# Tuning a minibinder against glutamyl-tRNA(Gln) synthetase

The target is glutamyl-tRNA(Gln) synthetase from Alphaproteobacteria, possibly a single domain of it.

Target sequence: MSHRLQELGIAAGEPFWLAVRGNLAKLAEVQAWWQVVSGPITPVITDAGFAASAAALLPAEPFDATTWKSWTQAVGAATGTKGKGLFMSLRQALTGLEHGPELAALLPLIGRDKALKRLAGEAA

Starting binder: SLEARAKRRFYRYERRQVRRLRRLMRALGFSEEQVEGVVKNFERAAEENLEDLLDGDYESFEEFLRSVRQIPEQLERWARAKAAQ

Nothing here is measured: every structure and every effect on binding is a computed prediction.

Candidate 1. Mutating the binder's Leu75 to Phe is predicted to make it far less sticky toward the target. Leu75, on the third helix, rests against Ala74, Ala77 and Ala78 of a target helix, and with Phe no reliable complex emerges. A rigid ring may be too bulky for this alanine patch. The starting sequence remains the working design.

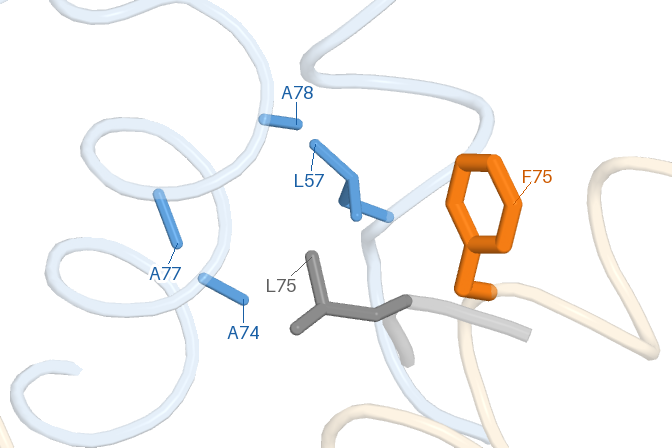
Leu75 to Phe, overlaid on the earlier pose near target Ala74, Ala77 and Ala78, with the old side chain gray, the new one orange and target residues blue. Only one of the repeated predictions is pictured each time, with dashes for its possible hydrogen bonds; the text goes by what most predictions agree on, which may be fewer bonds.

Candidate 2. Glu63 to Asp, Ser67 to Asn and Gln74 to Leu together read as strongly affinity-enhancing in the prediction. All lie on the third helix. Asp63 keeps the contact with target Thr66. Where Ser67 only grazed the target, Asn67 lies against its Lys69 and Ser70 and hydrogen-bonds to its Ser70 and Gln73. Leu74 gives up a hydrogen bond to the backbone of target Leu57 but still meets Leu57, Pro59 and Ala74, nonpolar partners that plausibly suit it. No one mutation can take the credit, and all three enter the working design.

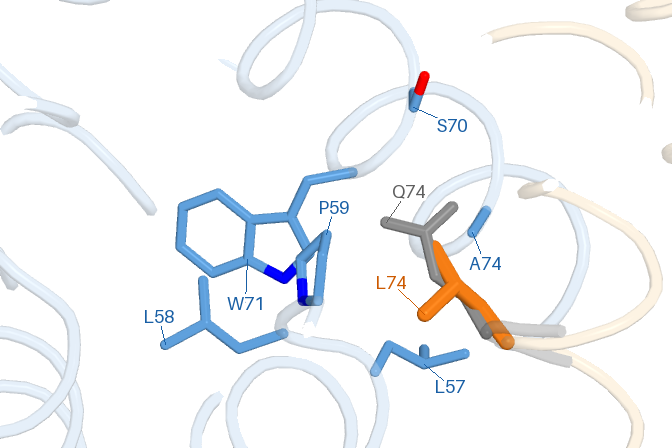
Gln74 to Leu beside target Leu57, Pro59 and Ala74.

Candidate 3. With Asn49 to Trp and Tyr58 to Glu, predicted affinity is severely compromised. Asn49, on the second helix, hydrogen-bonds to target Gln73, while the loop residue Tyr58 leans on target Lys69. The variant has no dependable binding pose. Crowding by the tryptophan or loss of the tyrosine ring could be responsible, and both mutations are dropped.

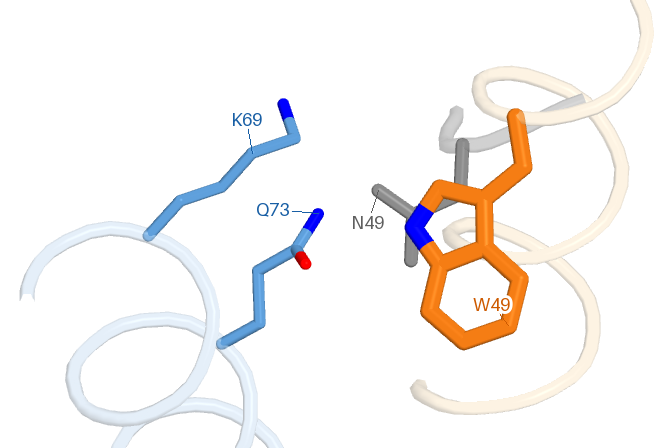
Asn49 to Trp, overlaid on the earlier pose near target Lys69 and Gln73.

Candidate 4. Under Phe42 to Trp, Asp52 to Leu and Gln70 to Tyr, interaction is expected to be heavily disfavoured. Binder Phe42 hardly reaches target Ala77, but Asp52 forms a salt bridge with target Lys69, and Gln70 touches target Pro59 and hydrogen-bonds to target Ser70. Leucine cannot pair with a charge, and both aromatic replacements need more room. With no convincing complex to separate these effects, the working design stands.

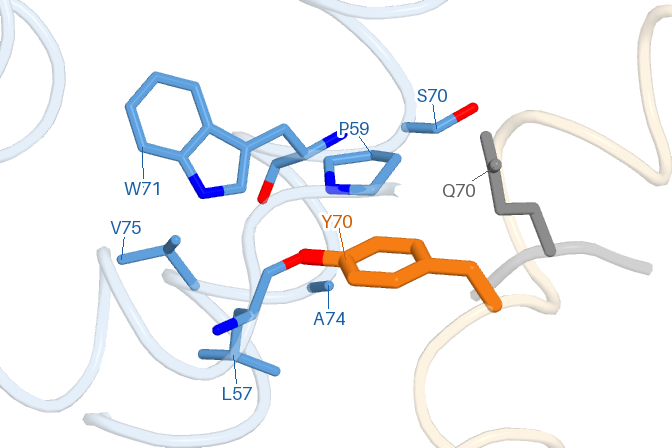
Gln70 to Tyr, overlaid on the earlier pose near target Pro59, Ser70 and Trp71.

Candidate 5. Changing Trp78 to Gln badly undermines the modelled interaction. This third-helix tryptophan covers target Ser53, Leu57 and Ala78, and the variant cannot be placed reliably on the target. Smaller, polar glutamine probably cannot replace that broad nonpolar face, so Trp78 stays.

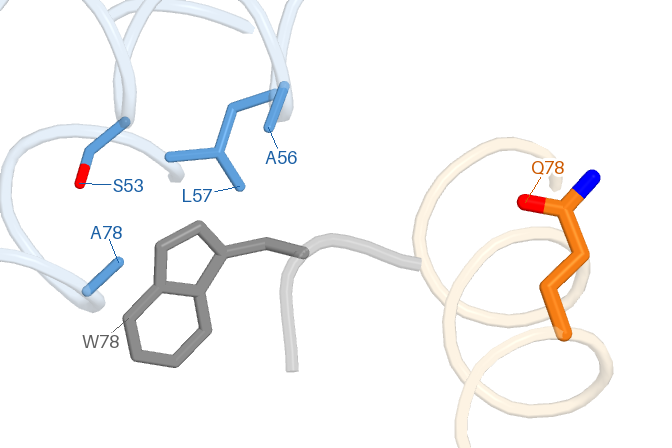
Trp78 to Gln, overlaid on the earlier pose near target Ser53, Leu57 and Ala78.

Candidate 6. Phe42 to Val with Arg44 to Trp leaves the binder less sticky in the prediction. On the second helix, Val42 skims target Ala77 as Phe did, and Trp44 lies against target Lys82, removing a close pairing of positive charges. That sounds helpful, but binder Ile71 loses target Ala74, and binder Arg77 moves away from target Arg112 and loses its hydrogen bond to the target's Leu58 backbone. The lost contacts may outweigh the electrostatic relief. Neither mutation is kept.

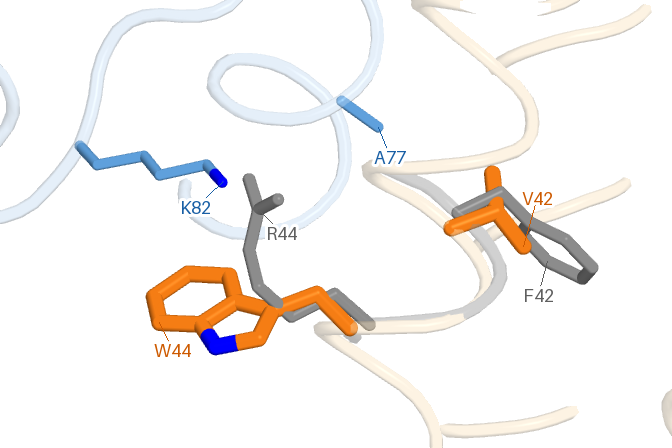
Arg44 to Trp and Phe42 to Val, with target Ala77 and Lys82.

Candidate 7. Gln34 to Glu plus Ile71 to Val comes out as affinity-enhancing in the calculation. Binder position 34, on the second helix, has no lasting target contact either way. Val71, on the third, keeps target Ser70 and Gln73 but no longer reaches Ala74. Binder Asn67 also loses its packing against target Ser70, and Trp78 against target Ser53. The contacts do not explain the gain, but both mutations join the working design.

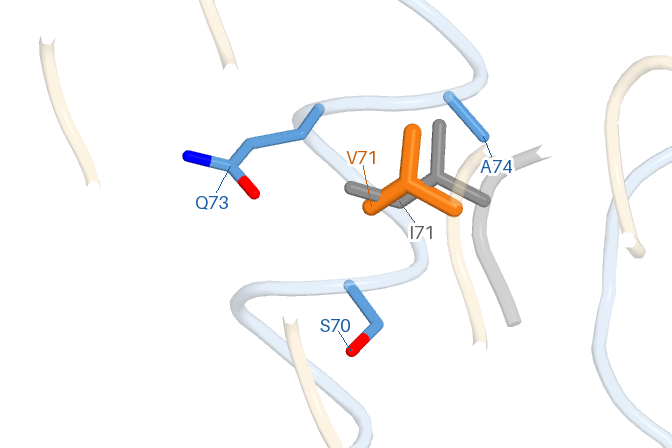
Ile71 to Val beside target Ser70, Gln73 and Ala74.

Candidate 8. For Phe42 to Val, Asn49 to Glu and Arg77 to Ile, computed affinity is greatly compromised. Ile77 would remove a positive charge near target Arg112, but its side chain cannot hydrogen-bond to the target's Leu58 backbone. Glu49 changes the length and charge of the partner for target Gln73, and Val42 shrinks a marginal contact. No trustworthy pose shows which matters most, and all three are discarded.

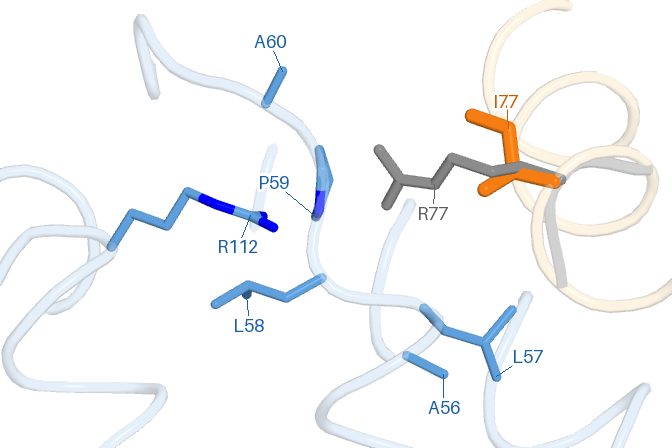
Arg77 to Ile, with target Leu58, Pro59 and Arg112.

Candidate 9. Under Tyr58 to Arg, interaction is predicted to be strongly disfavoured. The tyrosine ring lies against target Lys69, and the arginine variant finds no reliable pose. Charge repulsion may contribute, but negative Glu58 also fared badly, with a second mutation, in candidate 3. Loss of the ring would fit both results, and Tyr58 stays.

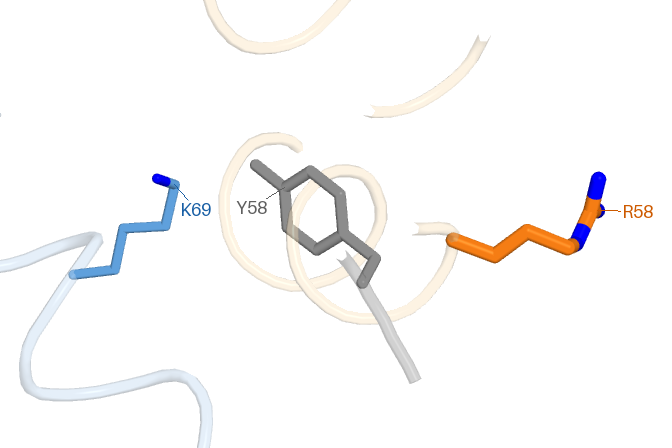
Tyr58 to Arg, overlaid on the earlier pose near target Lys69.

Candidate 10. With Leu2 to Arg, the modelled interaction is reinforced. Neither side chain, at the start of the binder's first helix, makes a consistent target contact, so the interface offers no explanation. Arginine may simply suit a helix end better if it is exposed to water. Arg2 enters the working design.

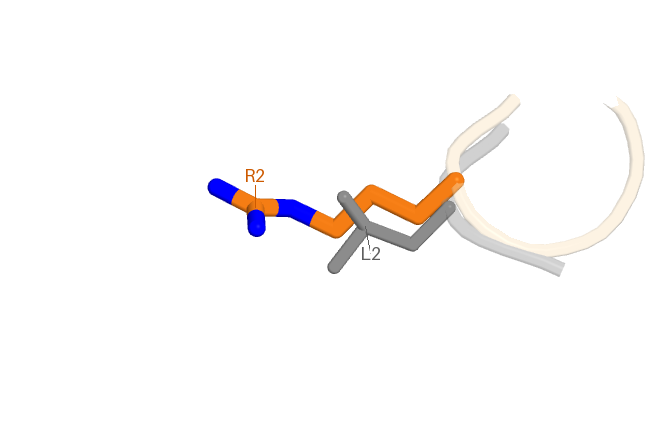
Leu2 to Arg, with no target residue near enough to draw.

Candidate 11. Asn41 to His, Asn67 to Glu and Leu74 to Ile are expected to make the binder much less sticky. Asn41, on the second helix, hydrogen-bonds to the backbone of target Ala77, Asn67 bonds to target Ser70 and Gln73, and Leu74 now touches target Pro59 and Ala74. Glutamate cannot donate hydrogen bonds as asparagine does, and the other two mutations change shape at points of contact. No credible complex emerges to single out a cause, and the set is dropped.

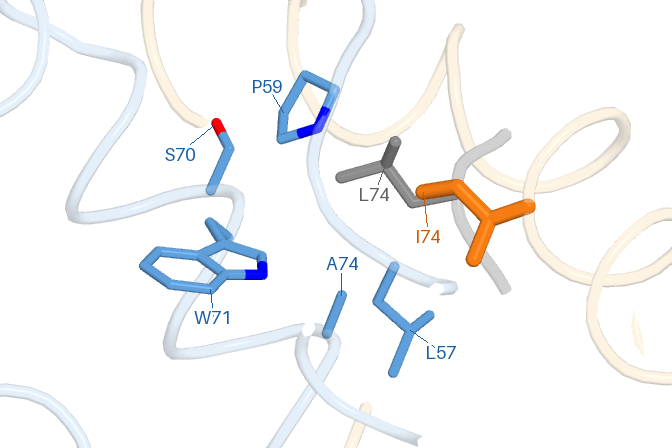
Leu74 to Ile, overlaid on the earlier pose near target Leu57, Pro59 and Ala74.

Candidate 12. Arg44 to Lys, Leu75 to Lys and Arg77 to Lys are computed to be sharply affinity-reducing, with no dependable pose. The two arginine swaps retain positive charge near target Lys82 and Arg112, though Lys77 may not preserve the bond to the target's Leu58 backbone. Lys75 brings a charge to the target's alanine patch, a plausible but unisolated cause. The working design is unchanged.

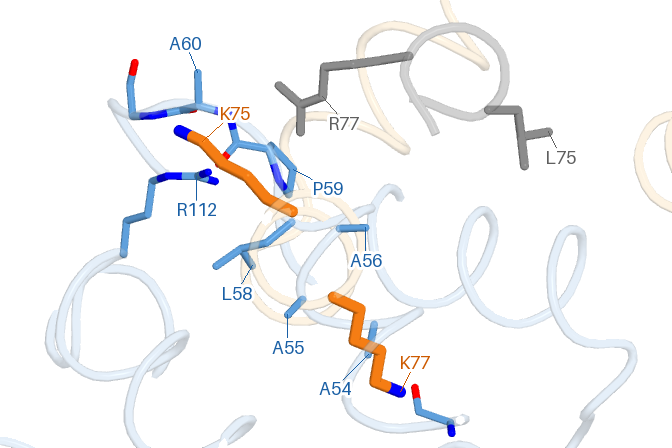
Arg77 to Lys and Leu75 to Lys, overlaid on the earlier pose, with target Leu58, Pro59 and Arg112.

Candidate 13. With Arg44 to Tyr, Glu48 to Asn and Leu75 to Phe, predicted affinity is badly compromised and the pose is uncertain. Tyr44 removes the like charge beside target Lys82, and Asn48 replaces a second-helix residue that only brushes target Gln73. Phe75 was damaging alone in candidate 1, so a poor fit on the alanines could suffice here too. None is retained.

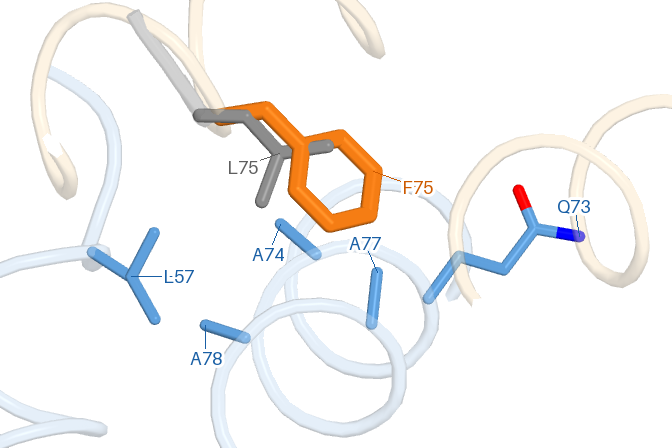
Leu75 to Phe, overlaid on the earlier pose near target Ala74, Ala77 and Ala78.

Candidate 14. Under Val71 to Pro, the modelled interaction is heavily disfavoured. Binder Val71 now touches only target Ser70, yet the variant yields no reliable complex. Proline lacks the backbone hydrogen a helix needs and probably distorts the third helix, which carries much of the interface. Val71 stays.

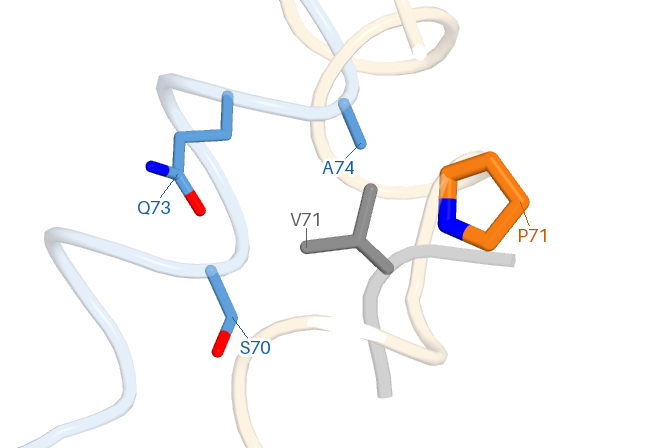
Val71 to Pro, overlaid on the earlier pose near target Ser70, Gln73 and Ala74.

Candidate 15. Leu74 to Phe greatly undermines the predicted interaction. The ring keeps target Pro59 and Ala74 and adds Ser70 and Trp71. Binder Arg44 gains contact with target Lys82, while binder Gln70 trades its contact with target Pro59 for a hydrogen bond to Thr66. The extra contacts do not explain the decline, though the ring may displace its neighbours. Leu74 stays.

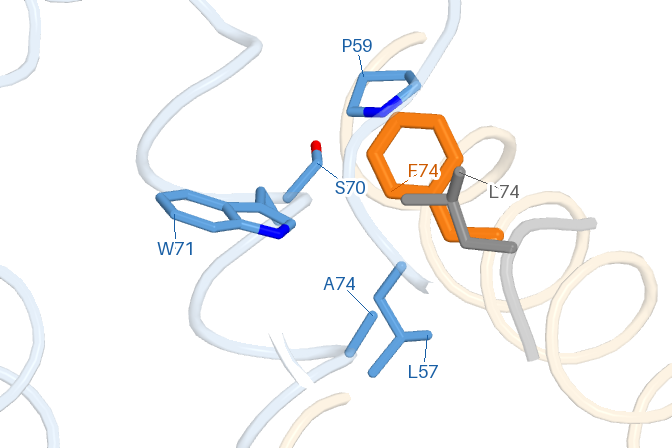
Leu74 to Phe among target Pro59, Ser70, Trp71 and Ala74.

Candidate 16. Asn49 to Asp, Val71 to Leu and Leu74 to Gln render the binder far less sticky in the prediction. Asp49 still hydrogen-bonds to target Gln73, and Leu71 shifts from target Ser70 to Ala74. Gln74 regains its bond to the target's Leu57 backbone but loses Pro59. Binder Ala45 and Trp78 gain hydrogen bonds to target Gln73 and Ser53, respectively. However, binder Asp63 loses target Thr66, and Asn67 loses target Lys69 and its bond to Ser70. The third helix may be seated less well, and the mutations are dropped.

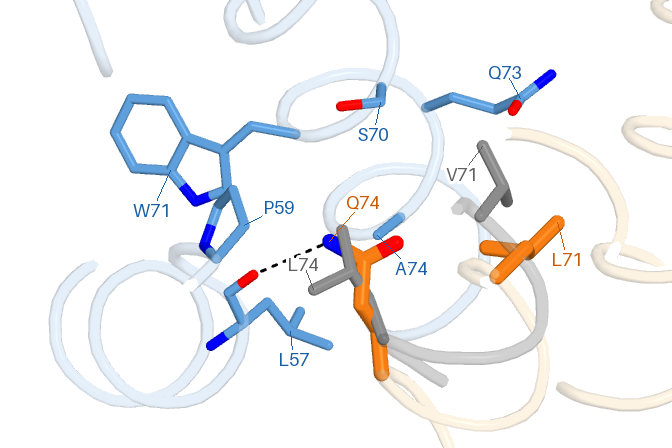
Leu74 to Gln and Val71 to Leu, with target Leu57, Pro59, Ser70 and Ala74.

The best design is candidate 10, carrying Leu2 to Arg, Gln34 to Glu, Glu63 to Asp, Ser67 to Asn, Ile71 to Val and Gln74 to Leu. It is predicted to bind far better than the start, with a confidently modelled interface.

Final binder: SREARAKRRFYRYERRQVRRLRRLMRALGFSEEEVEGVVKNFERAAEENLEDLLDGDYESFEDFLRNVRQVPELLERWARAKAAQ

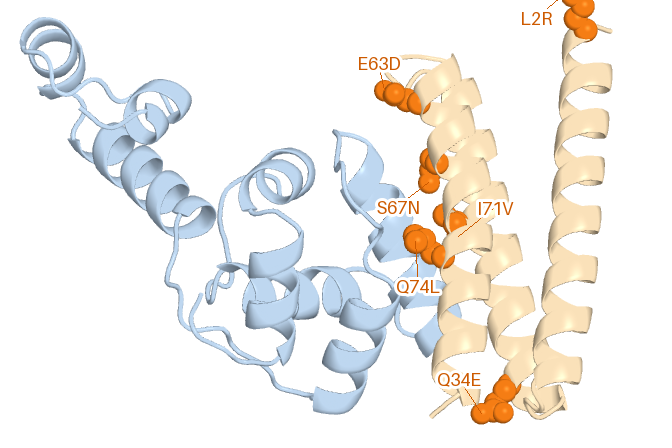
The whole final complex, with the target pale blue, the binder pale orange and side chains that differ from the start as orange spheres.

Against this target, the predictions favour a nonpolar patch on the binder's third helix: Leu74 against target Pro59 and Ala74, Leu75 on the three alanines, and a large Trp78 over target Leu57 and Ala78. Compact Val71 fits alongside, although its benefit is never isolated.

The favoured design surrounds this patch with polar partners, whose individual contributions are untested. Binder Asn49, Asn67 and Gln70 hydrogen-bond with target Gln73 or Ser70, while Asn41 and Arg77 bond to the target backbone. Binder Asp52 and Arg66 form salt bridges with target Lys69 and Asp64, respectively, and the ring of binder Tyr58 rests on that same lysine.

The predictions argue against Phe at binder positions 74 and 75, Gln at 78, Arg at 58 and Pro at 71. Removing the like charges at 44 and 77 brings no gain in the combinations tried, and extra contacts alone do not signal better predicted binding.